Recognition of a DUF6879 protein by a minibinder

A tryptophan, set in a helix just after a proline, was the landmark of this site on the target, a DUF6879 domain-containing protein from Streptomycetaceae. The site also included other aromatic side chains, several arginines and a helical stretch rich in glutamate.

Target sequence: MLGGEEFGRLFDTFERTAFRLETLAVYDVQEEQEEIRRFLAGEDMGPEWDDNPWVRSMTDRGKHVSRVHVLRSPLTDYLRYELSAYPGNSRAGEVIGIVDLSEQQVAGLPDHDFWLFDDRDVYRMHYTQGGRFTGAEPLPHDKVAEYRGYRDLALRHAVPFAAYWERHR

The starting design, a minibinder of 84 residues: MSEEERRRRDRELLERLIAAAAAGDREAYNVLREILEDSPDITLDDIRRAFRAARELAGLSSEEVAGVVGGPLYGYNLHHFLFS

This is the structural model for those sequences.
Amino acid sequence: MLGGEEFGRLFDTFERTAFRLETLAVYDVQEEQEEIRRFLAGEDMGPEWDDNPWVRSMTDRGKHVSRVHVLRSPLTDYLRYELSAYPGNSRAGEVIGIVDLSEQQVAGLPDHDFWLFDDRDVYRMHYTQGGRFTGAEPLPHDKVAEYRGYRDLALRHAVPFAAYWERHR
Amino acid sequence: MSEEERRRRDRELLERLIAAAAAGDREAYNVLREILEDSPDITLDDIRRAFRAARELAGLSSEEVAGVVGGPLYGYNLHHFLFS
Repeated sequence: MLGGEEFGRLFDTFERTAFRLETLAVYDVQEEQEEIRRFLAGEDMGPEWDDNPWVRSMTDRGKHVSRVHVLRSPLTDYLRYELSAYPGNSRAGEVIGIVDLSEQQVAGLPDHDFWLFDDRDVYRMHYTQGGRFTGAEPLPHDKVAEYRGYRDLALRHAVPFAAYWERHR
Repeated sequence: MSEEERRRRDRELLERLIAAAAAGDREAYNVLREILEDSPDITLDDIRRAFRAARELAGLSSEEVAGVVGGPLYGYNLHHFLFS
């Protein structure tokens, strides 16, 4: 089980690709709380809201970063906050898809988050009931084919984020 | 640029990041962007330690430093890591 520090180092070291499946309706991240308050209050979030230099640093180096966010509409306040930042991520080169389970049925998706690095290293992400990150579990290599299947299934059903957001913003 | 010159520049960038973040100065965002774009030898762990140093110097919370730099731009797990 990797804590946040050890897990975060994987973003310094992966070679070519990083894929995330996101499945929670809310993530409890202490550092986001003031931004969430500002967003929900209708404040101007400033020009940095439309930018993601972290994503851009990876994509400028030829790395591919992608995610599928599995969710249910109507969007919670947290999801509106999070998705409002995705245009900046997308402009920086992250490929973002949405699977809205209120709009389609998709059998076989996992009920948990994971990261798949370089099409070969899988980490199951663990959270409390309230959505606080507790650790990243490296899975055995014999699970990789299964998790590639989950990624491919999610990608096959995902709507591009820009199209989703136009309908739900 | 020589290796020694690069190391000196990287150290100076990290010192600028600490100072700007500790001052609550939005310049911290610009310095972080420069690091991410131009300094491949500066690791995310180096950045985390810089933000921790800034918090300790100024008595700032994680939320206050994240607010100066721009929080949602780094993803959940990485965001949590960078500001812990």

All structures and binding outcomes described here were predicted by computation, and none came from an assay. Each mutant was made from the best design so far, called the incumbent, and compared with it. The first incumbent was the starting design, which could not be placed on the target with confidence.

Mutant 1. Ala66Lys/His80Gly was predicted to leave the incumbent the better binder. The changes put a long, positively charged side chain into the binder's fourth helix and removed a ring from its fifth. Glycine tends to loosen a helix, which may have mattered, but neither design had a reliable position on the target, so contacts could not explain the result. Both changes were dropped.

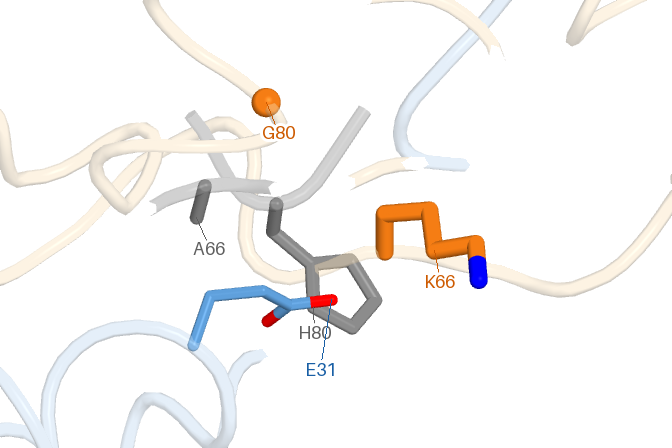
Ala66Lys/His80Gly and target Glu31, with old side chains in gray, new ones in orange and the target residue in blue. Dashes in these pictures mark polar contacts in a single prediction; the text follows the consensus of the predictions, so the two can differ.

Mutant 2. With Asp38Thr, the design ranked above the incumbent in predicted binding. The binder now took up a defined position, although the new threonine, in its second helix, made no consistent contact with the target. Any benefit was presumably indirect, perhaps from shedding a negative charge before approaching an acidic surface. This mutant became the incumbent.

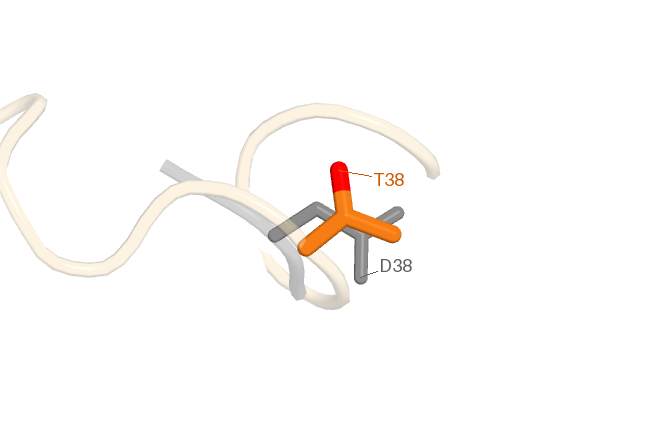
Asp38Thr in the binder, with no target residue near enough to be drawn.

Mutant 3. Gly70Arg/Tyr74Arg, placed in the incumbent, seemed highly unfavorable to modelled binding. Binder Gly70, in the fourth helix, had lacked a regular partner, while Tyr74, in the following loop, had only brushed target Glu32, Arg67, Ala85 and Asn89. Arginines might seem suited to a site with so many glutamates, yet with this pair the complex became uncertain. The mutant could not show which change was responsible, and neither was kept.

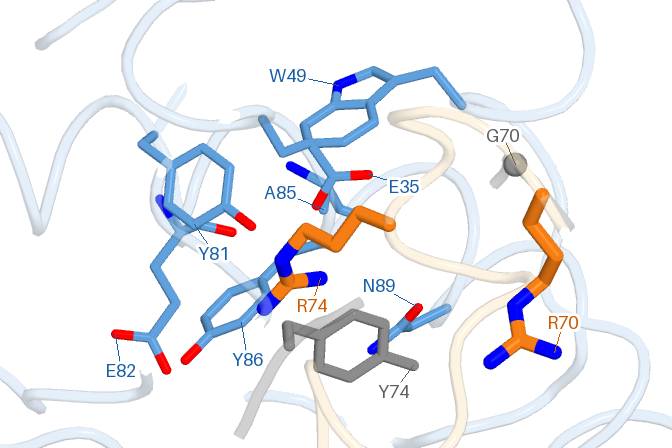
Gly70Arg/Tyr74Arg laid onto the earlier design's pose, with target residues including Glu35, Trp49, Tyr81 and Ala85.

Mutant 4. If Thr43Asn/Gly71Lys were adopted, the prediction ran, binding would be severely compromised. Binder Thr43, in a loop, had rested against target Asp12, and Gly71, in the fourth helix, had grazed target Glu35, Glu48 and Trp49. The mutant had no dependable docking position. Lysine offered a complementary charge, but it may have needed more room than glycine left, or the loss of threonine may have done the harm. The incumbent stood.

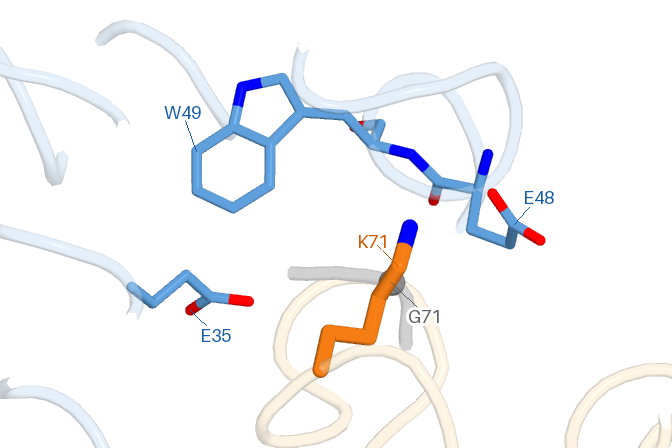
Gly71Lys laid onto the earlier design's pose, beside target Glu35, Glu48 and Trp49.

Mutant 5. Tyr76Phe was expected to leave the incumbent much the better binder. This tyrosine of the binder's loop had lain among target Phe11, Trp54, Val65 and Trp115, and had formed a hydrogen bond with target Glu94. Phenylalanine preserved the ring and lacked only the hydroxyl, yet no convincing complex remained. The likely inference was that this largely nonpolar pocket needed a hydrogen-bond donor to satisfy its carboxylate. Tyr76 was retained.

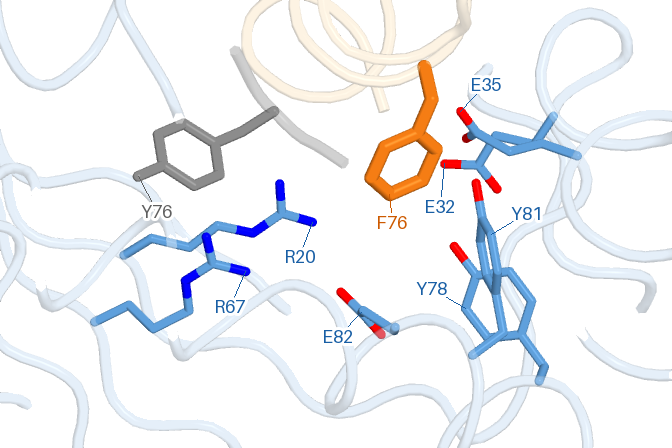
Tyr76Phe laid onto the earlier design's pose, with target residues including Arg20, Glu32, Arg67 and Tyr81.

Mutant 6. With Tyr74Arg alone, the design ranked far below the incumbent in computed binding. The tyrosine's light contacts with target Glu32, Arg67, Ala85 and Asn89 gave way to an uncertain placement of the whole binder. This change was therefore enough to cause a loss like that of mutant 3, though such marginal contacts did little to explain its size. It was not carried forward.

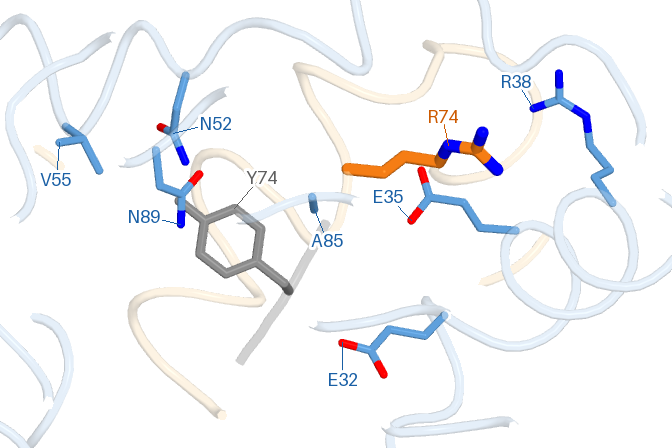
Tyr74Arg laid onto the earlier design's pose, with target residues including Glu32, Glu35, Ala85 and Asn89.

Mutant 7. Leu78Glu appeared, in the model, strongly unfavorable to binding. The leucine, in the same binder loop, had leaned on target Trp54, and with glutamate in its place the binder found no settled position. A carboxylate is costly to strip of water, and the face of an indole ring probably offered little in return. The leucine stayed.

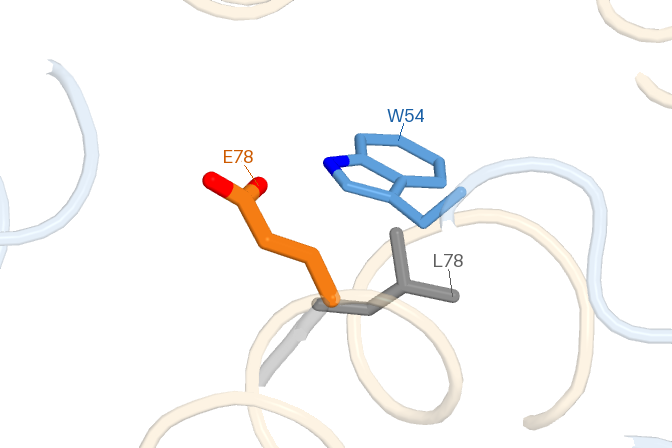
Leu78Glu in the binder, shown with target Trp54.

Mutant 8. If Leu73Phe/Tyr74Arg were made, binding was expected to improve. Binder Leu73, at the end of the fourth helix, had made no lasting contact, whereas phenylalanine reached target Trp54. Arg74 traded the tyrosine's glancing contacts for a salt bridge to target Glu35 and packing against Trp49 and Ala85. Elsewhere, the backbone of binder Gly75 gained a hydrogen bond to target Arg67, and binder His79 met target Glu31. Binder Arg33 lost a salt bridge to target Asp51 but also escaped the like charge of target Arg56. Only Phe73 distinguished this design from mutant 6, suggesting that its ring seated the binder in a way that let the arginine find a partner. Both changes entered the incumbent.

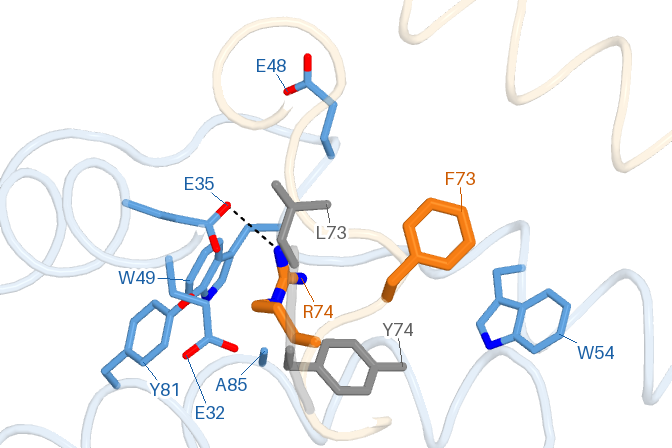
Leu73Phe/Tyr74Arg, with target residues including Glu35, Trp49, Trp54 and Ala85.

Mutant 9. Arg74Phe was predicted to leave the new incumbent the better binder by a wide margin. The arginine had paired with target Glu35 while lying against Trp49 and Ala85, and without it the binding geometry became doubtful. Phenylalanine could offer nonpolar surface but no salt bridge, so charge probably mattered here once binder Phe73 was present. Arg74 was kept.

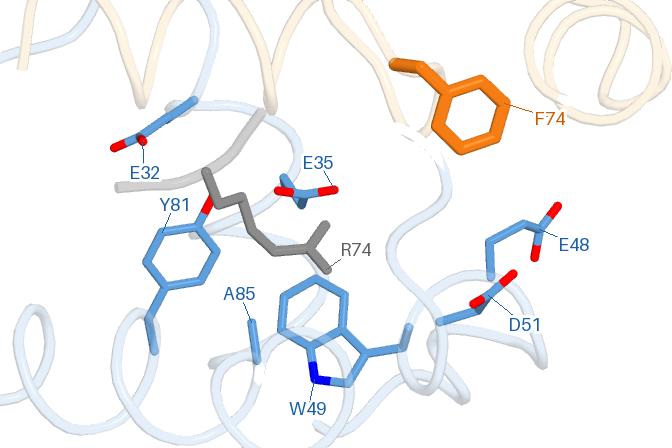
Arg74Phe laid onto the earlier design's pose, with target residues including Glu35, Trp49, Tyr81 and Ala85.

Mutant 10. With Pro72Val/Arg74Phe, predicted binding ranked far below the incumbent's. Binder Pro72, in the fourth helix, had sat against target Pro53 and formed a backbone hydrogen bond with target Asn52, while Arg74 had supplied the salt bridge to target Glu35. No trustworthy complex emerged. Because Arg74Phe had been so damaging alone, all that could be said of valine was that it failed to rescue it. Both changes were discarded.

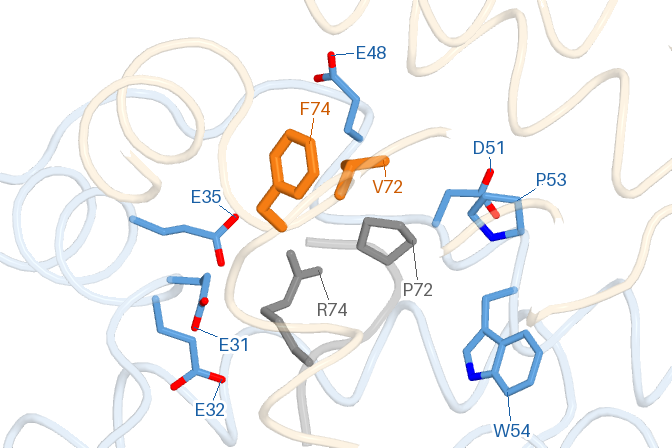
Pro72Val/Arg74Phe laid onto the earlier design's pose, with target residues including Glu35, Asp51, Pro53 and Trp54.

Mutant 11. Leu36Phe, placed in the incumbent, seemed favorable to computed binding. From the binder's second helix, leucine had touched target Pro53 and Trp54, and phenylalanine kept the same partners. Aromatic rings fit well against both proline and tryptophan, so the gain plausibly came from fuller coverage of an existing patch. The change was carried forward.

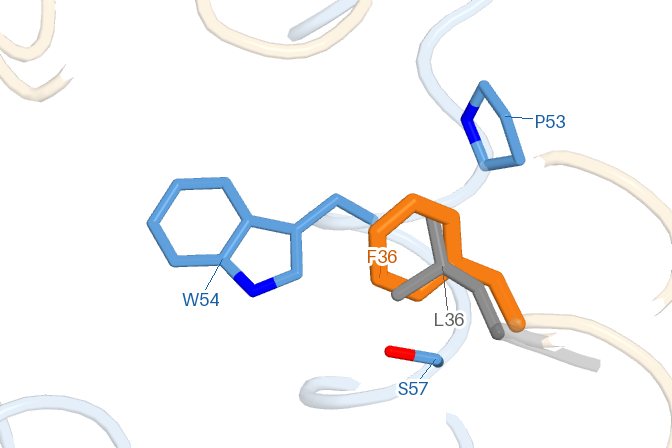
Leu36Phe beside target Pro53, Trp54 and Ser57.

Mutant 12. If Leu78Glu were made in this incumbent, modelled binding would be badly compromised. By now binder Leu78 nestled among target Phe7, Phe11 and Trp54, and glutamate again left the binder without a clear placement. The agreement with mutant 7 suggested that this aromatic cluster disfavored a negative charge despite gains nearby. The incumbent was unchanged.

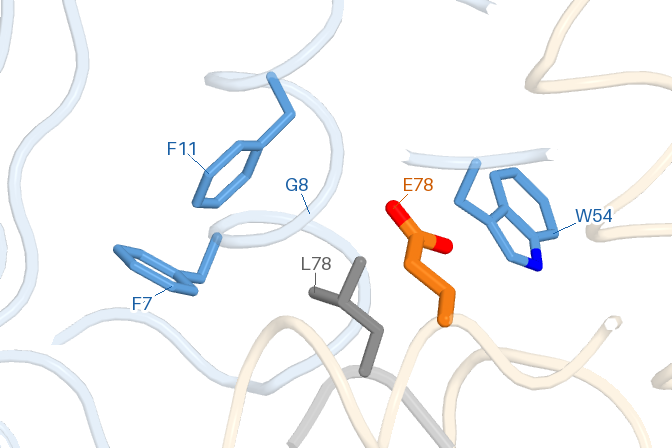
Leu78Glu with target Phe7, Gly8, Phe11 and Trp54.

Mutant 13. Gly75Pro was expected to leave the incumbent far ahead as a binder. The backbone of this glycine, in the binder's loop, had formed hydrogen bonds with target Arg20 and Arg67, whereas the proline mutant could not be reliably positioned. Proline adds bulk and forbids many of the backbone angles open to glycine, and either effect could have pulled the loop from those arginines. Gly75 remained.

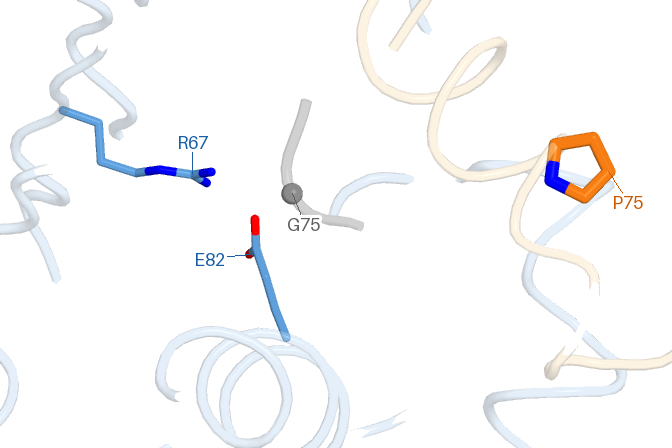
Gly75Pro laid onto the earlier design's pose, with target Arg67 and Glu82.

Mutant 14. With Ala66Phe/Val68Leu, the design ranked above the incumbent in predicted binding. Both changes lay in the binder's fourth helix. Alanine had contacted target Glu31, and phenylalanine extended that contact to Glu32, perhaps using the nonpolar stems of the glutamates. Position 68 had no regular partner before or after. Binder Phe36 also reached target Ser57, and binder Glu63 shifted from target Gln30 to Glu31 and gained a hydrogen bond to the backbone of target Glu34. Binder His79 lost touch with target Glu32. Neither change was tested alone, so the credit could not be divided, and both were kept.

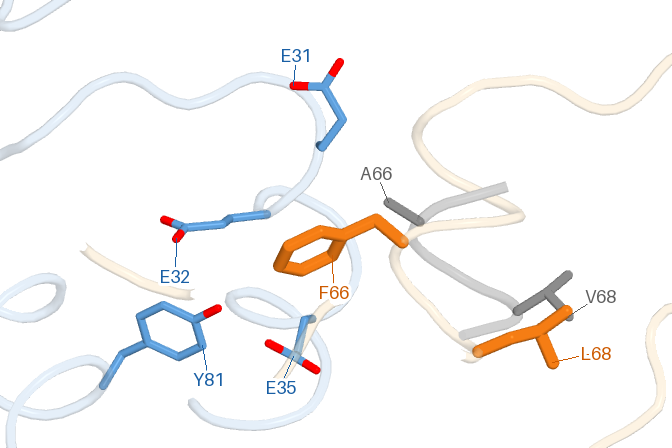
Ala66Phe/Val68Leu with target Glu31, Glu32, Glu35 and Tyr81.

Mutant 15. His79Leu appeared very unfavorable to modelled binding. The histidine, at the start of the binder's fifth helix, had fitted against target Val29 and Glu31, and with leucine the complex was no longer well defined. A flat, polar ring may have suited this partly charged surface better than a branched hydrocarbon, although no hydrogen bond was seen to support that reading. The change was dropped.

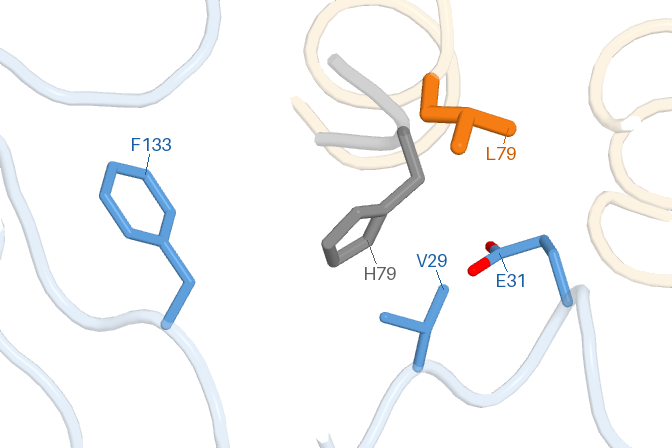
His79Leu laid onto the earlier design's pose, with target Val29, Glu31 and Phe133.

The best design overall was mutant 14, which carried Leu36Phe/Asp38Thr/Ala66Phe/Val68Leu/Leu73Phe/Tyr74Arg. It was predicted to bind far better than the starting design, and its interface was modelled with confidence.

Final sequence: MSEEERRRRDRELLERLIAAAAAGDREAYNVLREIFETSPDITLDDIRRAFRAARELAGLSSEEVFGLVGGPFRGYNLHHFLFS

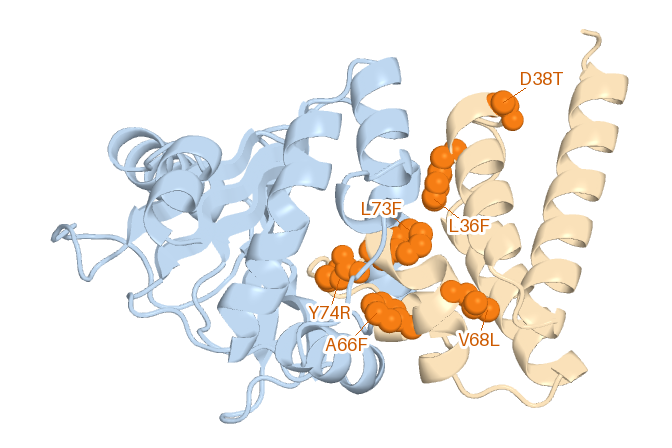
The whole final complex, with the target in pale blue, the binder in pale orange and the side chains that differ from the start as orange spheres.

The predictions favored a binder that surrounded target Trp54 and its neighbors with aromatic and nonpolar side chains: phenylalanine at binder positions 36 and 73, leucine at 78, and at 76 a tyrosine whose hydroxyl reached target Glu94. They favored glycine at 75, with its backbone bonded to target Arg20, and arginine at 74 to pair with target Glu35, though the arginine succeeded only alongside Phe73. Near target Glu31 they preferred histidine to leucine at binder position 79 and welcomed phenylalanine at 66, tested only together with Leu68. Away from the contacts, threonine was preferred to aspartate at 38. The changes to avoid lay mostly in and beside the binder loop from 74 to 78: a negative charge facing the aromatic cluster, a proline in place of the glycine, or a purely nonpolar substitute for Arg74, Tyr76 or His79.